# Minibinder substitutions against a Marispirochaeta Cys-tRNA(Pro)/Cys-tRNA(Cys) deacylase

Target sequence: MTPALQGLKKTGVIFTIREYDHDPRASAFGPEAAEKLKVEPGRVFKTLVLRSAGGEYSSWMLPVDRQLDLKKAARLAGEKKMELADPGEAERVTGYILGGISPLGQKRRIPVFVDSRALDYETILFSGGKRGLQIEMSPLDFIKISNAEASGSFS

Starting binder, 85 residues: MSEENYTANLLRFMRGRKVLKKNPEMKEEFYKLLVELVKLGPDLDSPEYKKLNEKIKELLKKYDPELAEKFEKFVKEQKKKAKKQ

Co-folded model of the target and the binder:
């Protein structure tokens, strides 16, 4: 059981586990999840780890079919500049492997930002902490338990 | 009343309305206020909760005054339900 699921069970919120056979040769983790689970891509959220110039990390969730606007992210976080953490940093900070990074149960507590498009849906999907494992739950419940900022669209 | 019920009901009350579709900046501001309510806690009668609901009313009034009146009735009904629980 992943740290994300362990923590989530303790909260008592309603969620569903969604699993699929991950292809180890897949190059794009988010699109694979949407395709194999037969869910519209806008409802599946990827988690990206960003680093500020001062070395502060944060997690950013947005639909798998969208690209993160780093300038927008920097403004929303109150930072001058932000960039994607390299894979090794992202794995070290979160305690997950790339393509399986969950916004929940991360090794270090870092701020979480959620693209406001999550609120268009009754439920959203995001990584449960390993490849081929998704959590489906209410975005309102997610924001409550993660204390996420939902500061507009990041694309 | 549990704020999880209120905020979920508020989102459903607002979801799909034409005024949100026509005004993306209003939609973003509404979502911001909704998120603040989610994080604030369960007390619908606290000063902070009342202040946020007033901000929502003023936002609605700016774009659709009739909807702002419907929102007032919605809030009263939700508080009534919370006291019966």
């Amino acid at each position: 059981m992943t740290p994300a699921l362990q923590g989530l069970k303790k909260t008592g919120v309603i969620f569903t586990i969604r699993e699929y056979d991950h292809d180890p040769r897949a190059s794009a983790f988010g699109p694979e999840a949407a395709e194999k689970l037969k869910v519209e891509p806008g409802r599946v959220f990827k988690t990206l780890v960003l680093r500020s110039a001062g070395g502060e990390y944060s997690s950013w969730m947005l639909p798998v079919d969208r690209q993160l606007d780093l300038k927008k992210a920097a403004r929303l976080a109150g930072e001058k500049k932000m960039e994607l953490a390299d894979p090794g940093e992202a794995e070290r900070v979160t305690g997950y492997i790339l393509g399986g990074i969950s916004p929940l149960g991360q090794k270090r507590r870092i701020p979480v930002f959620v693209d406001s498009r999550a609120l268009d849906y009754e439920t959203i999907l995001f990584s449960g902490g390993k490849r081929g494992l998704q959590i489906e739950m209410s975005p309102l419940d997610f924001i409550k338990i993660s204390n996420a900022e939902a500061s507009g669209s990041f694309s | 009343m549990s704020e999880e019920n209120y905020t979920a009901n508020l989102l459903r009350f607002m979801r799909g309305r034409k005024v949100l579709k026509k005004n993306p900046e209003m939609k973003e501001e509404f979502y911001k206020l909704l998120v603040e309510l989610v994080k604030l806690g369960p007390d619908l009668d606290s000063p902070e909760y009342k202040k946020l609901n007033e901000k929502i009313k003023e936002l609605l009034k700016k774009y659709d005054p009739e909807l702002a009146e419907k929102f007032e009735k919605f809030v009263k009904e939700q508080k009534k339900k919370a006291k019966k629980q």

The site on the deacylase includes helical residues S116, L119, D120, L140, D141, I143 and K144, along with loop residues Y121, E122, S138 and N147 through S153. The binder meets it mainly with helix 1, helix 3 and loop residue R15. Below, every residue numbered above 100 belongs to the target, and all others belong to the binder.

All structures and binding outcomes here are computed predictions, not measurements. Each variant is built on and compared with the working design, meaning the best one so far, which is initially the starting binder.

## Y31R+K39R

If you make Y31R+K39R in this binder, predicted binding drops sharply. In helix 3, Y31 normally rests against target S116 and L119 and hydrogen bonds to D120, while K39 contacts N147, the A148 backbone and the charge of E149. The variant cannot be placed reliably on the target, so its contacts are unknown and neither arginine can be singled out.

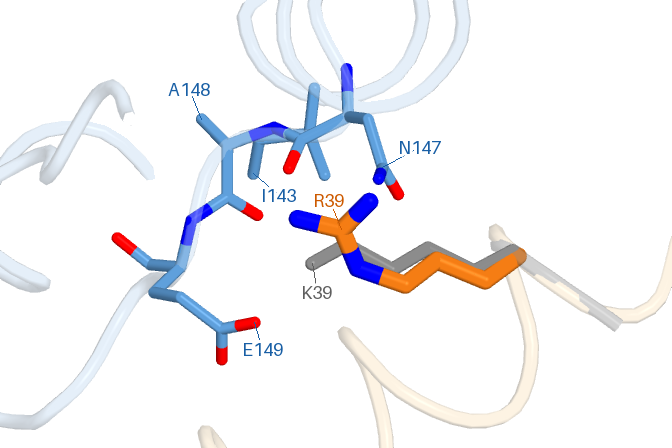
K39R laid onto the earlier design's pose near target I143, N147, A148 and E149, with the old side chain gray, the new one orange and target residues blue. Only one of the repeated predictions is pictured each time, with dashes for its possible hydrogen bonds; the description keeps to bonds found in a majority of the models.

## R15Y

Here R15Y greatly lowers predicted binding. The loop arginine forms a salt bridge with target E122. Tyrosine instead lies against D120 and hydrogen bonds to the backbone of L119 and D120. These neutral contacts apparently cannot replace a positive charge beside two acidic residues.

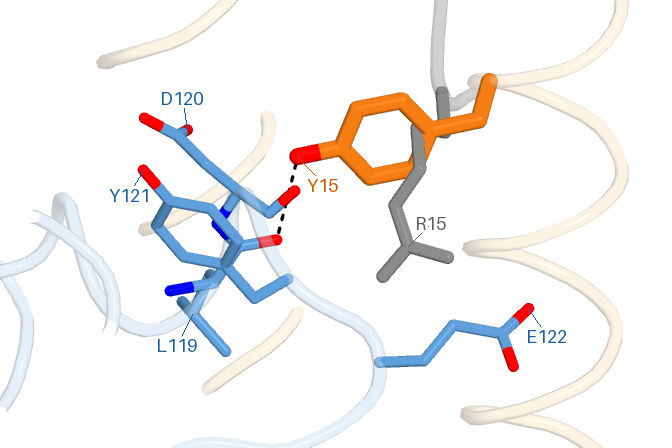
R15Y with target L119, D120, Y121 and E122.

## L11K+V38G

Checked in silico, L11K+V38G looks like a downgrade. In helix 1, lysine keeps the leucine's contact with target L140, adds L119, and hydrogen bonds to the L119 and Y121 backbone. In helix 3, glycine gives up nearly all of the valine's packing on K144, and neighboring K39 loses its bonds to A148 and E149. Glycine may loosen the helix, though the two effects are not separated.

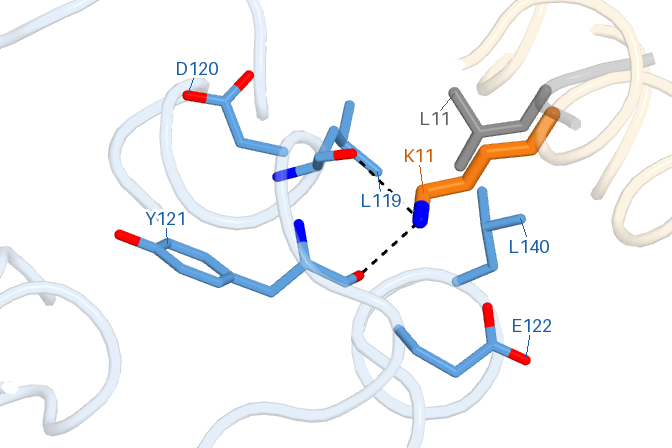
L11K with target L119, D120, Y121, E122 and L140.

## V35I

With V35I, predicted binding goes down. The helix 3 valine sits against target I143. Isoleucine keeps that contact and also reaches L119 and A150, while binder E28 gains a hydrogen bond to the S153 backbone. The contacts do not explain the decline.

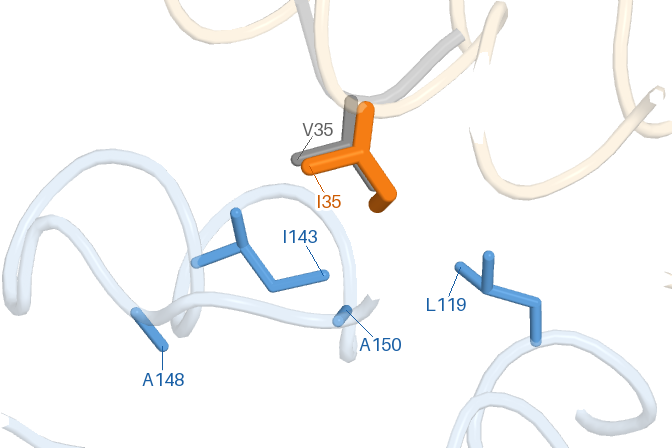
V35I with target L119, I143, A148 and A150.

## K39S

K39S lowers predicted binding. Lysine is long enough to lie along target N147, hydrogen bond to the A148 backbone and pair with E149, whereas serine makes no lasting contact. Binder E3 also loses its salt bridge to K144. The likely cost is losing helix 3's hold on this target loop.

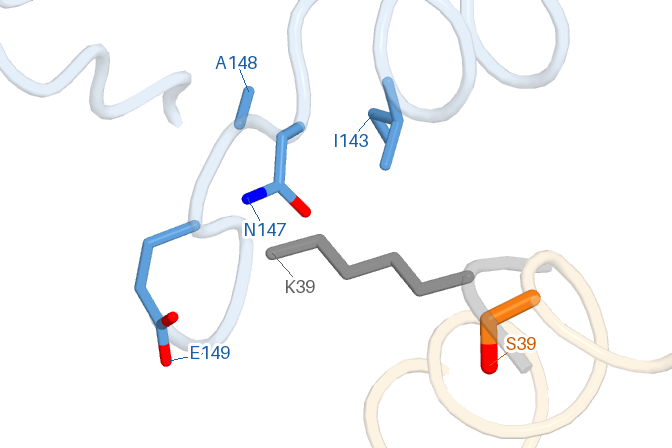
K39S with target I143, N147, A148 and E149.

## R12Y+L34F

In silico, R12Y+L34F is a large downgrade. Tyrosine in helix 1 hardly reaches target E122, where arginine makes a salt bridge. Phenylalanine in helix 3 keeps the leucine's packing on L140 and adds L119. The lost charge pair is a plausible cause, but the bulkier ring could also contribute.

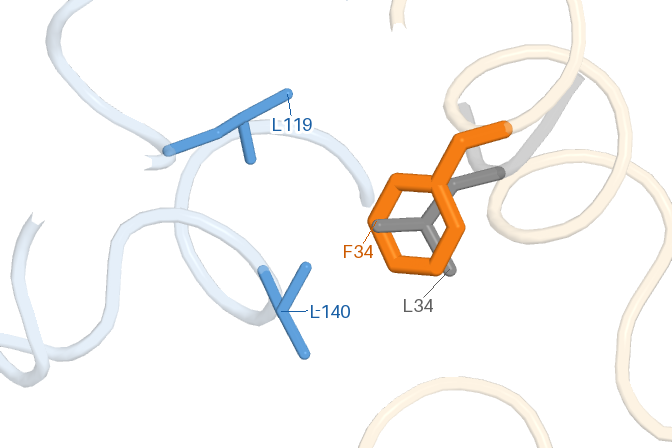
L34F with target L119 and L140.

## K27V+E28A

If you make K27V+E28A, predicted binding falls. Both positions lie in helix 3. Valine loses the lysine's salt bridge to target D120 and finds no other partner. Position 28 is peripheral either way, grazing G152 and S153 as glutamate and S151 as alanine, so the missing salt bridge is the likelier explanation.

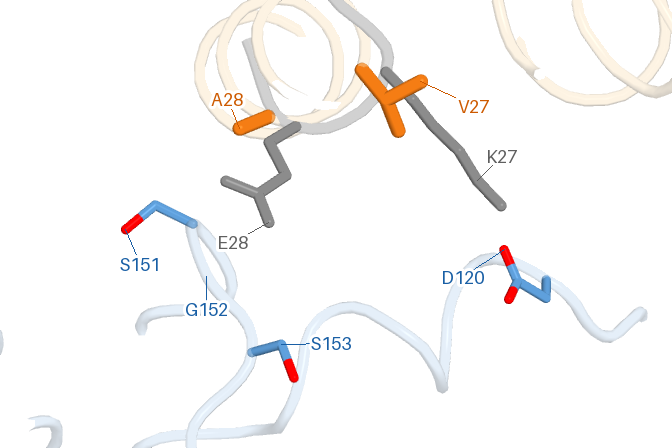
K27V and E28A with target D120, S151, G152 and S153.

## V38Q

Here V38Q reduces predicted binding. Valine packs against target K144, while glutamine contacts L140 and hydrogen bonds to its backbone. Binder L34 loses its own contact with L140, and K39 its bond to A148. The longer, polar side chain seems to gain its hydrogen bond at its neighbors' expense.

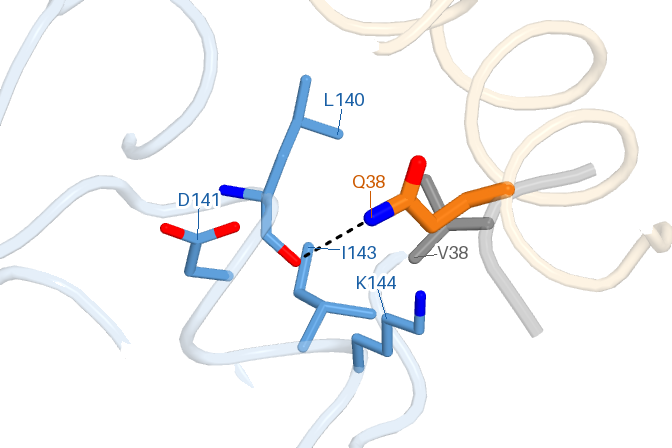
V38Q with target L140, D141, I143 and K144.

## R15W+E28S

R15W+E28S comes out of the computation as a downgrade. Tryptophan spreads over target D120, Y121 and E122 and hydrogen bonds to the L119 backbone, but cannot make the arginine's salt bridge. Serine at 28 only brushes S151, and binder Y31 loses contact with S116. As with R15Y, aromatic surface appears a poor trade for charge, although E28S may share the cost.

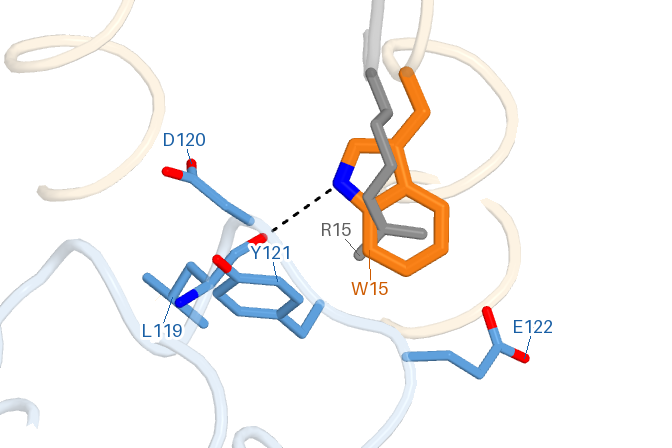
R15W with target L119, D120, Y121 and E122.

## A8Y+Y31Q

With A8Y+Y31Q, predicted binding goes down steeply. In helix 1, tyrosine packs against target L140, which alanine scarcely reaches, and hydrogen bonds to E122. Meanwhile, binder R15 loses its salt bridge to that same glutamate. Glutamine at 31 retains L119 but loses S116 and the hydrogen bond to D120. Either substitution could be responsible.

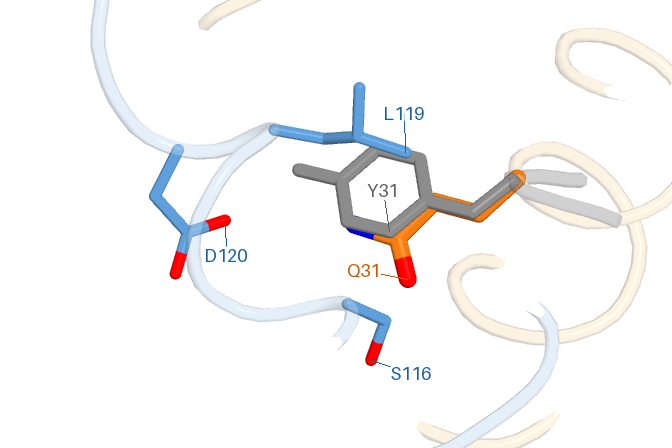
Y31Q with target S116, L119 and D120.

## R15P

R15P lowers predicted binding. Proline makes no persistent target contact, the binder shifts on the site, and Y31 no longer touches target S116. Proline also restricts the loop's backbone. Tyrosine, tryptophan and proline all remove the salt bridge to E122, which suggests that the arginine's charge matters.

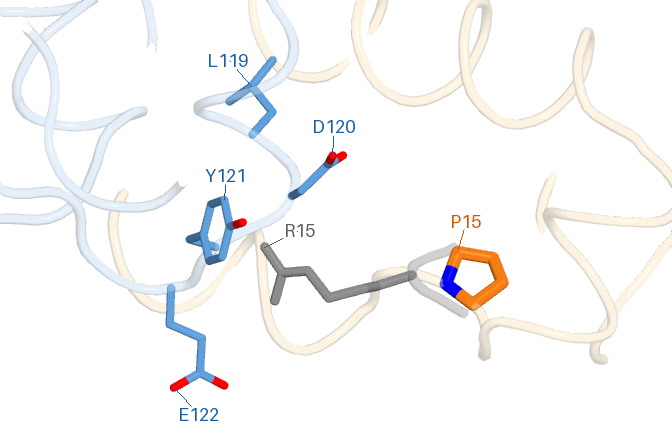
R15P with target L119, D120, Y121 and E122.

## A8K

Checked in silico, A8K looks like an upgrade. Where alanine only grazes target L140, lysine extends from helix 1 to form a salt bridge with D141. Binder R12 also packs more closely with E122. The gain probably comes from pairing another target acid without sacrificing an existing contact. A8K enters the working design.

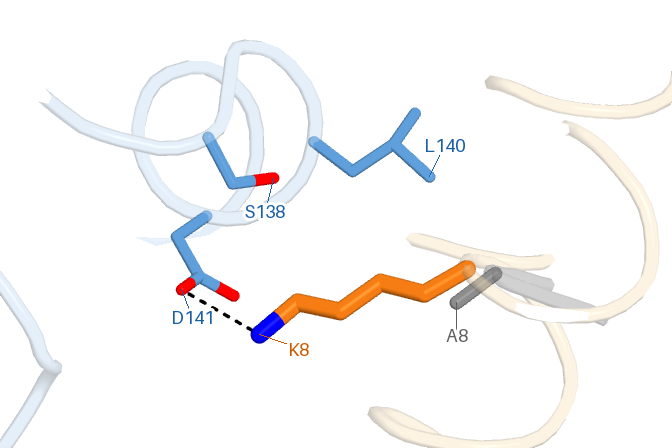
A8K with target S138, L140 and D141.

## L11N+N23H

If you add L11N+N23H, predicted binding goes up. Asparagine at 11 trades the leucine's packing on target L140 for a hydrogen bond to the L119 backbone, and binder K8 now lies against L140. Loop position 23 has no stable target contact as either residue. The contacts point to N11, though this pair alone cannot establish that. Both substitutions join A8K in the working design.

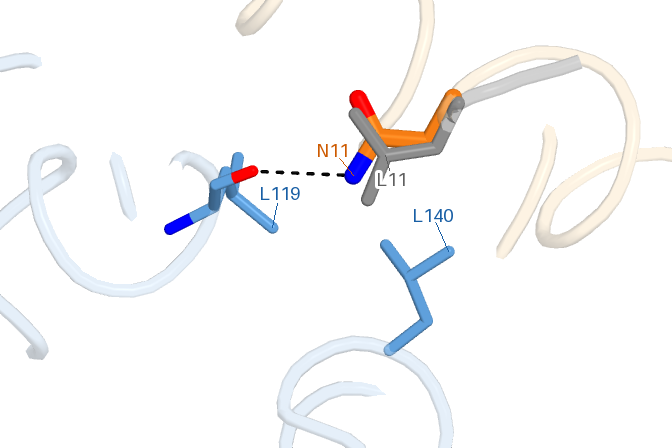
L11N with target L119 and L140.

## K8Y+Y31L

Here K8Y+Y31L sharply lowers predicted binding. Tyrosine at 8 contacts target S138, L140 and D141, but replaces the salt bridge to D141 with a hydrogen bond. Leucine at 31 keeps only L119, losing S116 and the hydroxyl's bonds to D120 and the nearby backbone. Both substitutions weaken polar interactions, so the cost may be shared. The working design stands.

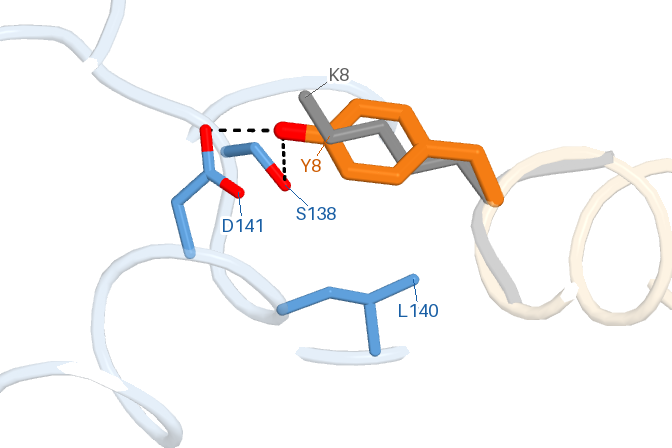
K8Y with target S138, L140 and D141.

## S2F+K27N

In silico, S2F+K27N looks like a major downgrade. Position 2, in the N-terminal loop, stays clear of the target either way, while asparagine at 27 loses the salt bridge to D120. The binder shifts: L10 and N11 settle against L140, but K8 loses L140 and D141, and N11 loses its backbone hydrogen bond. K27 may help hold the binder's orientation, though S2F is not tested separately.

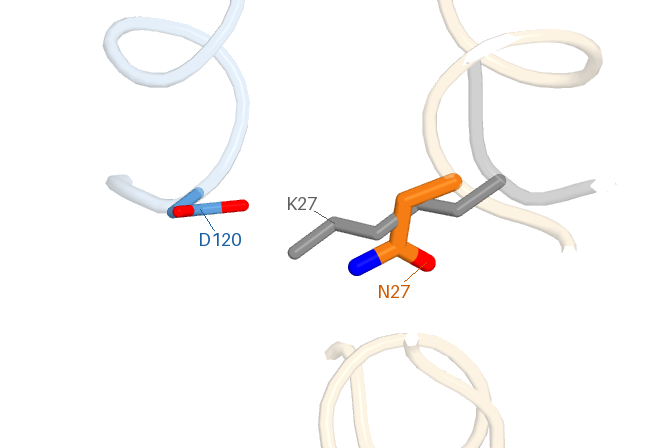
K27N with target D120.

## K27Y+K39L

With K27Y+K39L, predicted binding falls a long way. Tyrosine hydrogen bonds to target D120 in place of the salt bridge. Leucine touches I143 instead of N147 and cannot hydrogen bond to A148. Binder R15 and Y31 each lose a bond to the target backbone too. Removing both positive charges from these helix 3 positions probably weakens its hold on an acidic surface.

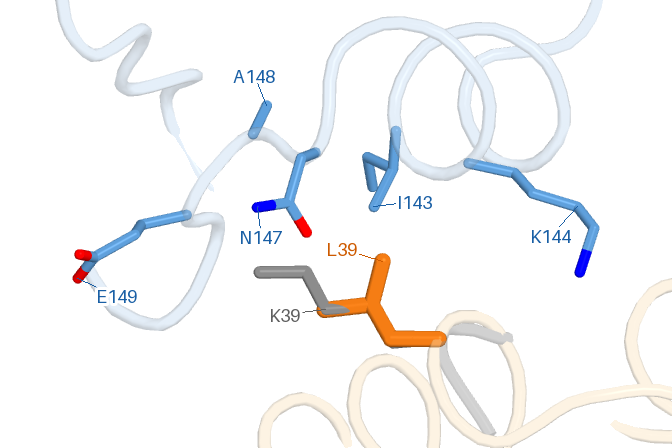
K39L with target I143, K144, N147, A148 and E149.

## N11L

Here N11L lowers predicted binding. Leucine returns to target L140, giving up the hydrogen bond to the L119 backbone. Binder K8 loses its packing on L140, Y31 its bond to the D120 backbone, and K32 its contact with S151. Because H23 remains, this reversal isolates a benefit of asparagine at 11, which stays in the working design.

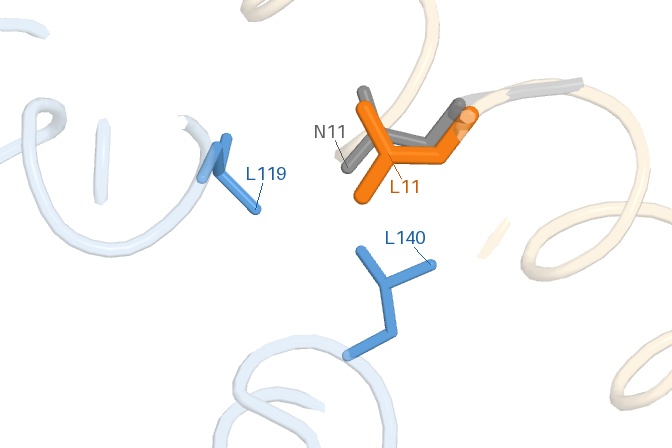
N11L with target L119 and L140.

## K32Y+V38D

Checked in silico, K32Y+V38D is a large downgrade. In helix 3, tyrosine loses the lysine's contact with target S151. Aspartate keeps the valine's contact with L140 but loses K144, forming no salt bridge despite the opposite charge. Binder K8 loses L140, and K39 its bond to A148. An unpaired charge against a leucine is probably costly, though K32Y may contribute.

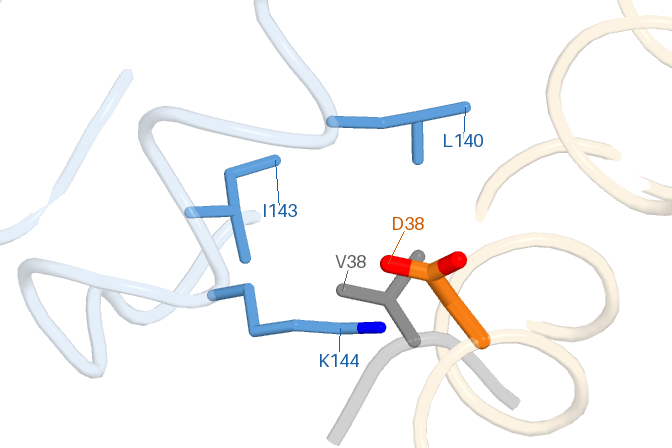
V38D with target L140, I143 and K144.

## K32L+L34Q

If you make K32L+L34Q, predicted binding drops heavily. Leucine at 32 preserves the contact with target S151, but glutamine at 34 largely withdraws from L140. Helix 1 suffers too, with K8, N11 and R12 losing packing or hydrogen bonding. Lost hydrophobic cover on L140 is the more apparent cause, but the substitutions are not separated. Neither is kept.

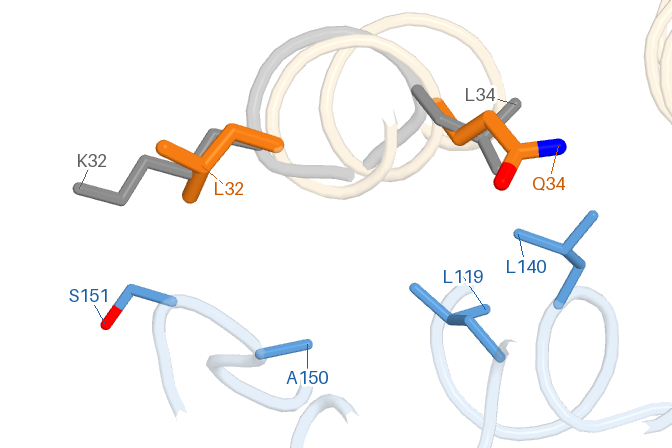
K32L and L34Q with target L119, L140, A150 and S151.

## The resulting design

The best design is the starting binder with A8K+L11N+N23H. It is predicted to bind far better than the start, and its interface is modelled with confidence.

Final sequence: MSEENYTKNLNRFMRGRKVLKKHPEMKEEFYKLLVELVKLGPDLDSPEYKKLNEKIKELLKKYDPELAEKFEKFVKEQKKKAKKQ

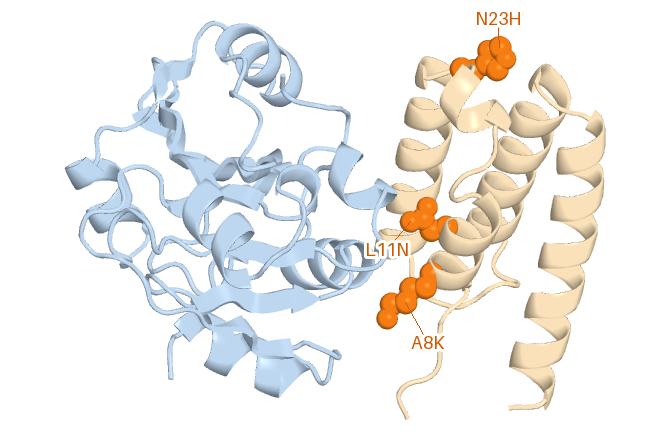
The whole final complex, with the target pale blue, the binder pale orange and the side chains that differ from the start as orange spheres.

## What this target wants from a binder

The predictions favor long, positively charged side chains facing the target's acids: binder K8 for D141, R12 and R15 for E122, and K27 for D120. The evidence is most direct at 8 and 15, since 12 and 27 change only in pairs. Lysine is also preferred at 39, where it contacts N147 and the A148 backbone, although its initial salt bridge to E149 is absent from the final model.

Around target L119 and D120, the predictions favor well-placed hydrogen bond donors. Asparagine does better than leucine at binder position 11. Y31 combines ring packing with hydrogen bonding, and every variant replacing it fares far worse, though each carries a second substitution.

Against target L140, I143 and K144, the favored side chains are modest hydrophobic ones: L34, V35 and V38. K32 adds an edge contact with S151, and H23 has no demonstrated role.

The predictions argue against replacing the basic residues with neutral or aromatic ones, putting glycine or polar residues at 34 or 38 where tried, and enlarging V35. Extra contacts alone are a poor guide on this target, since several variants touch more of it and are still predicted to bind less well.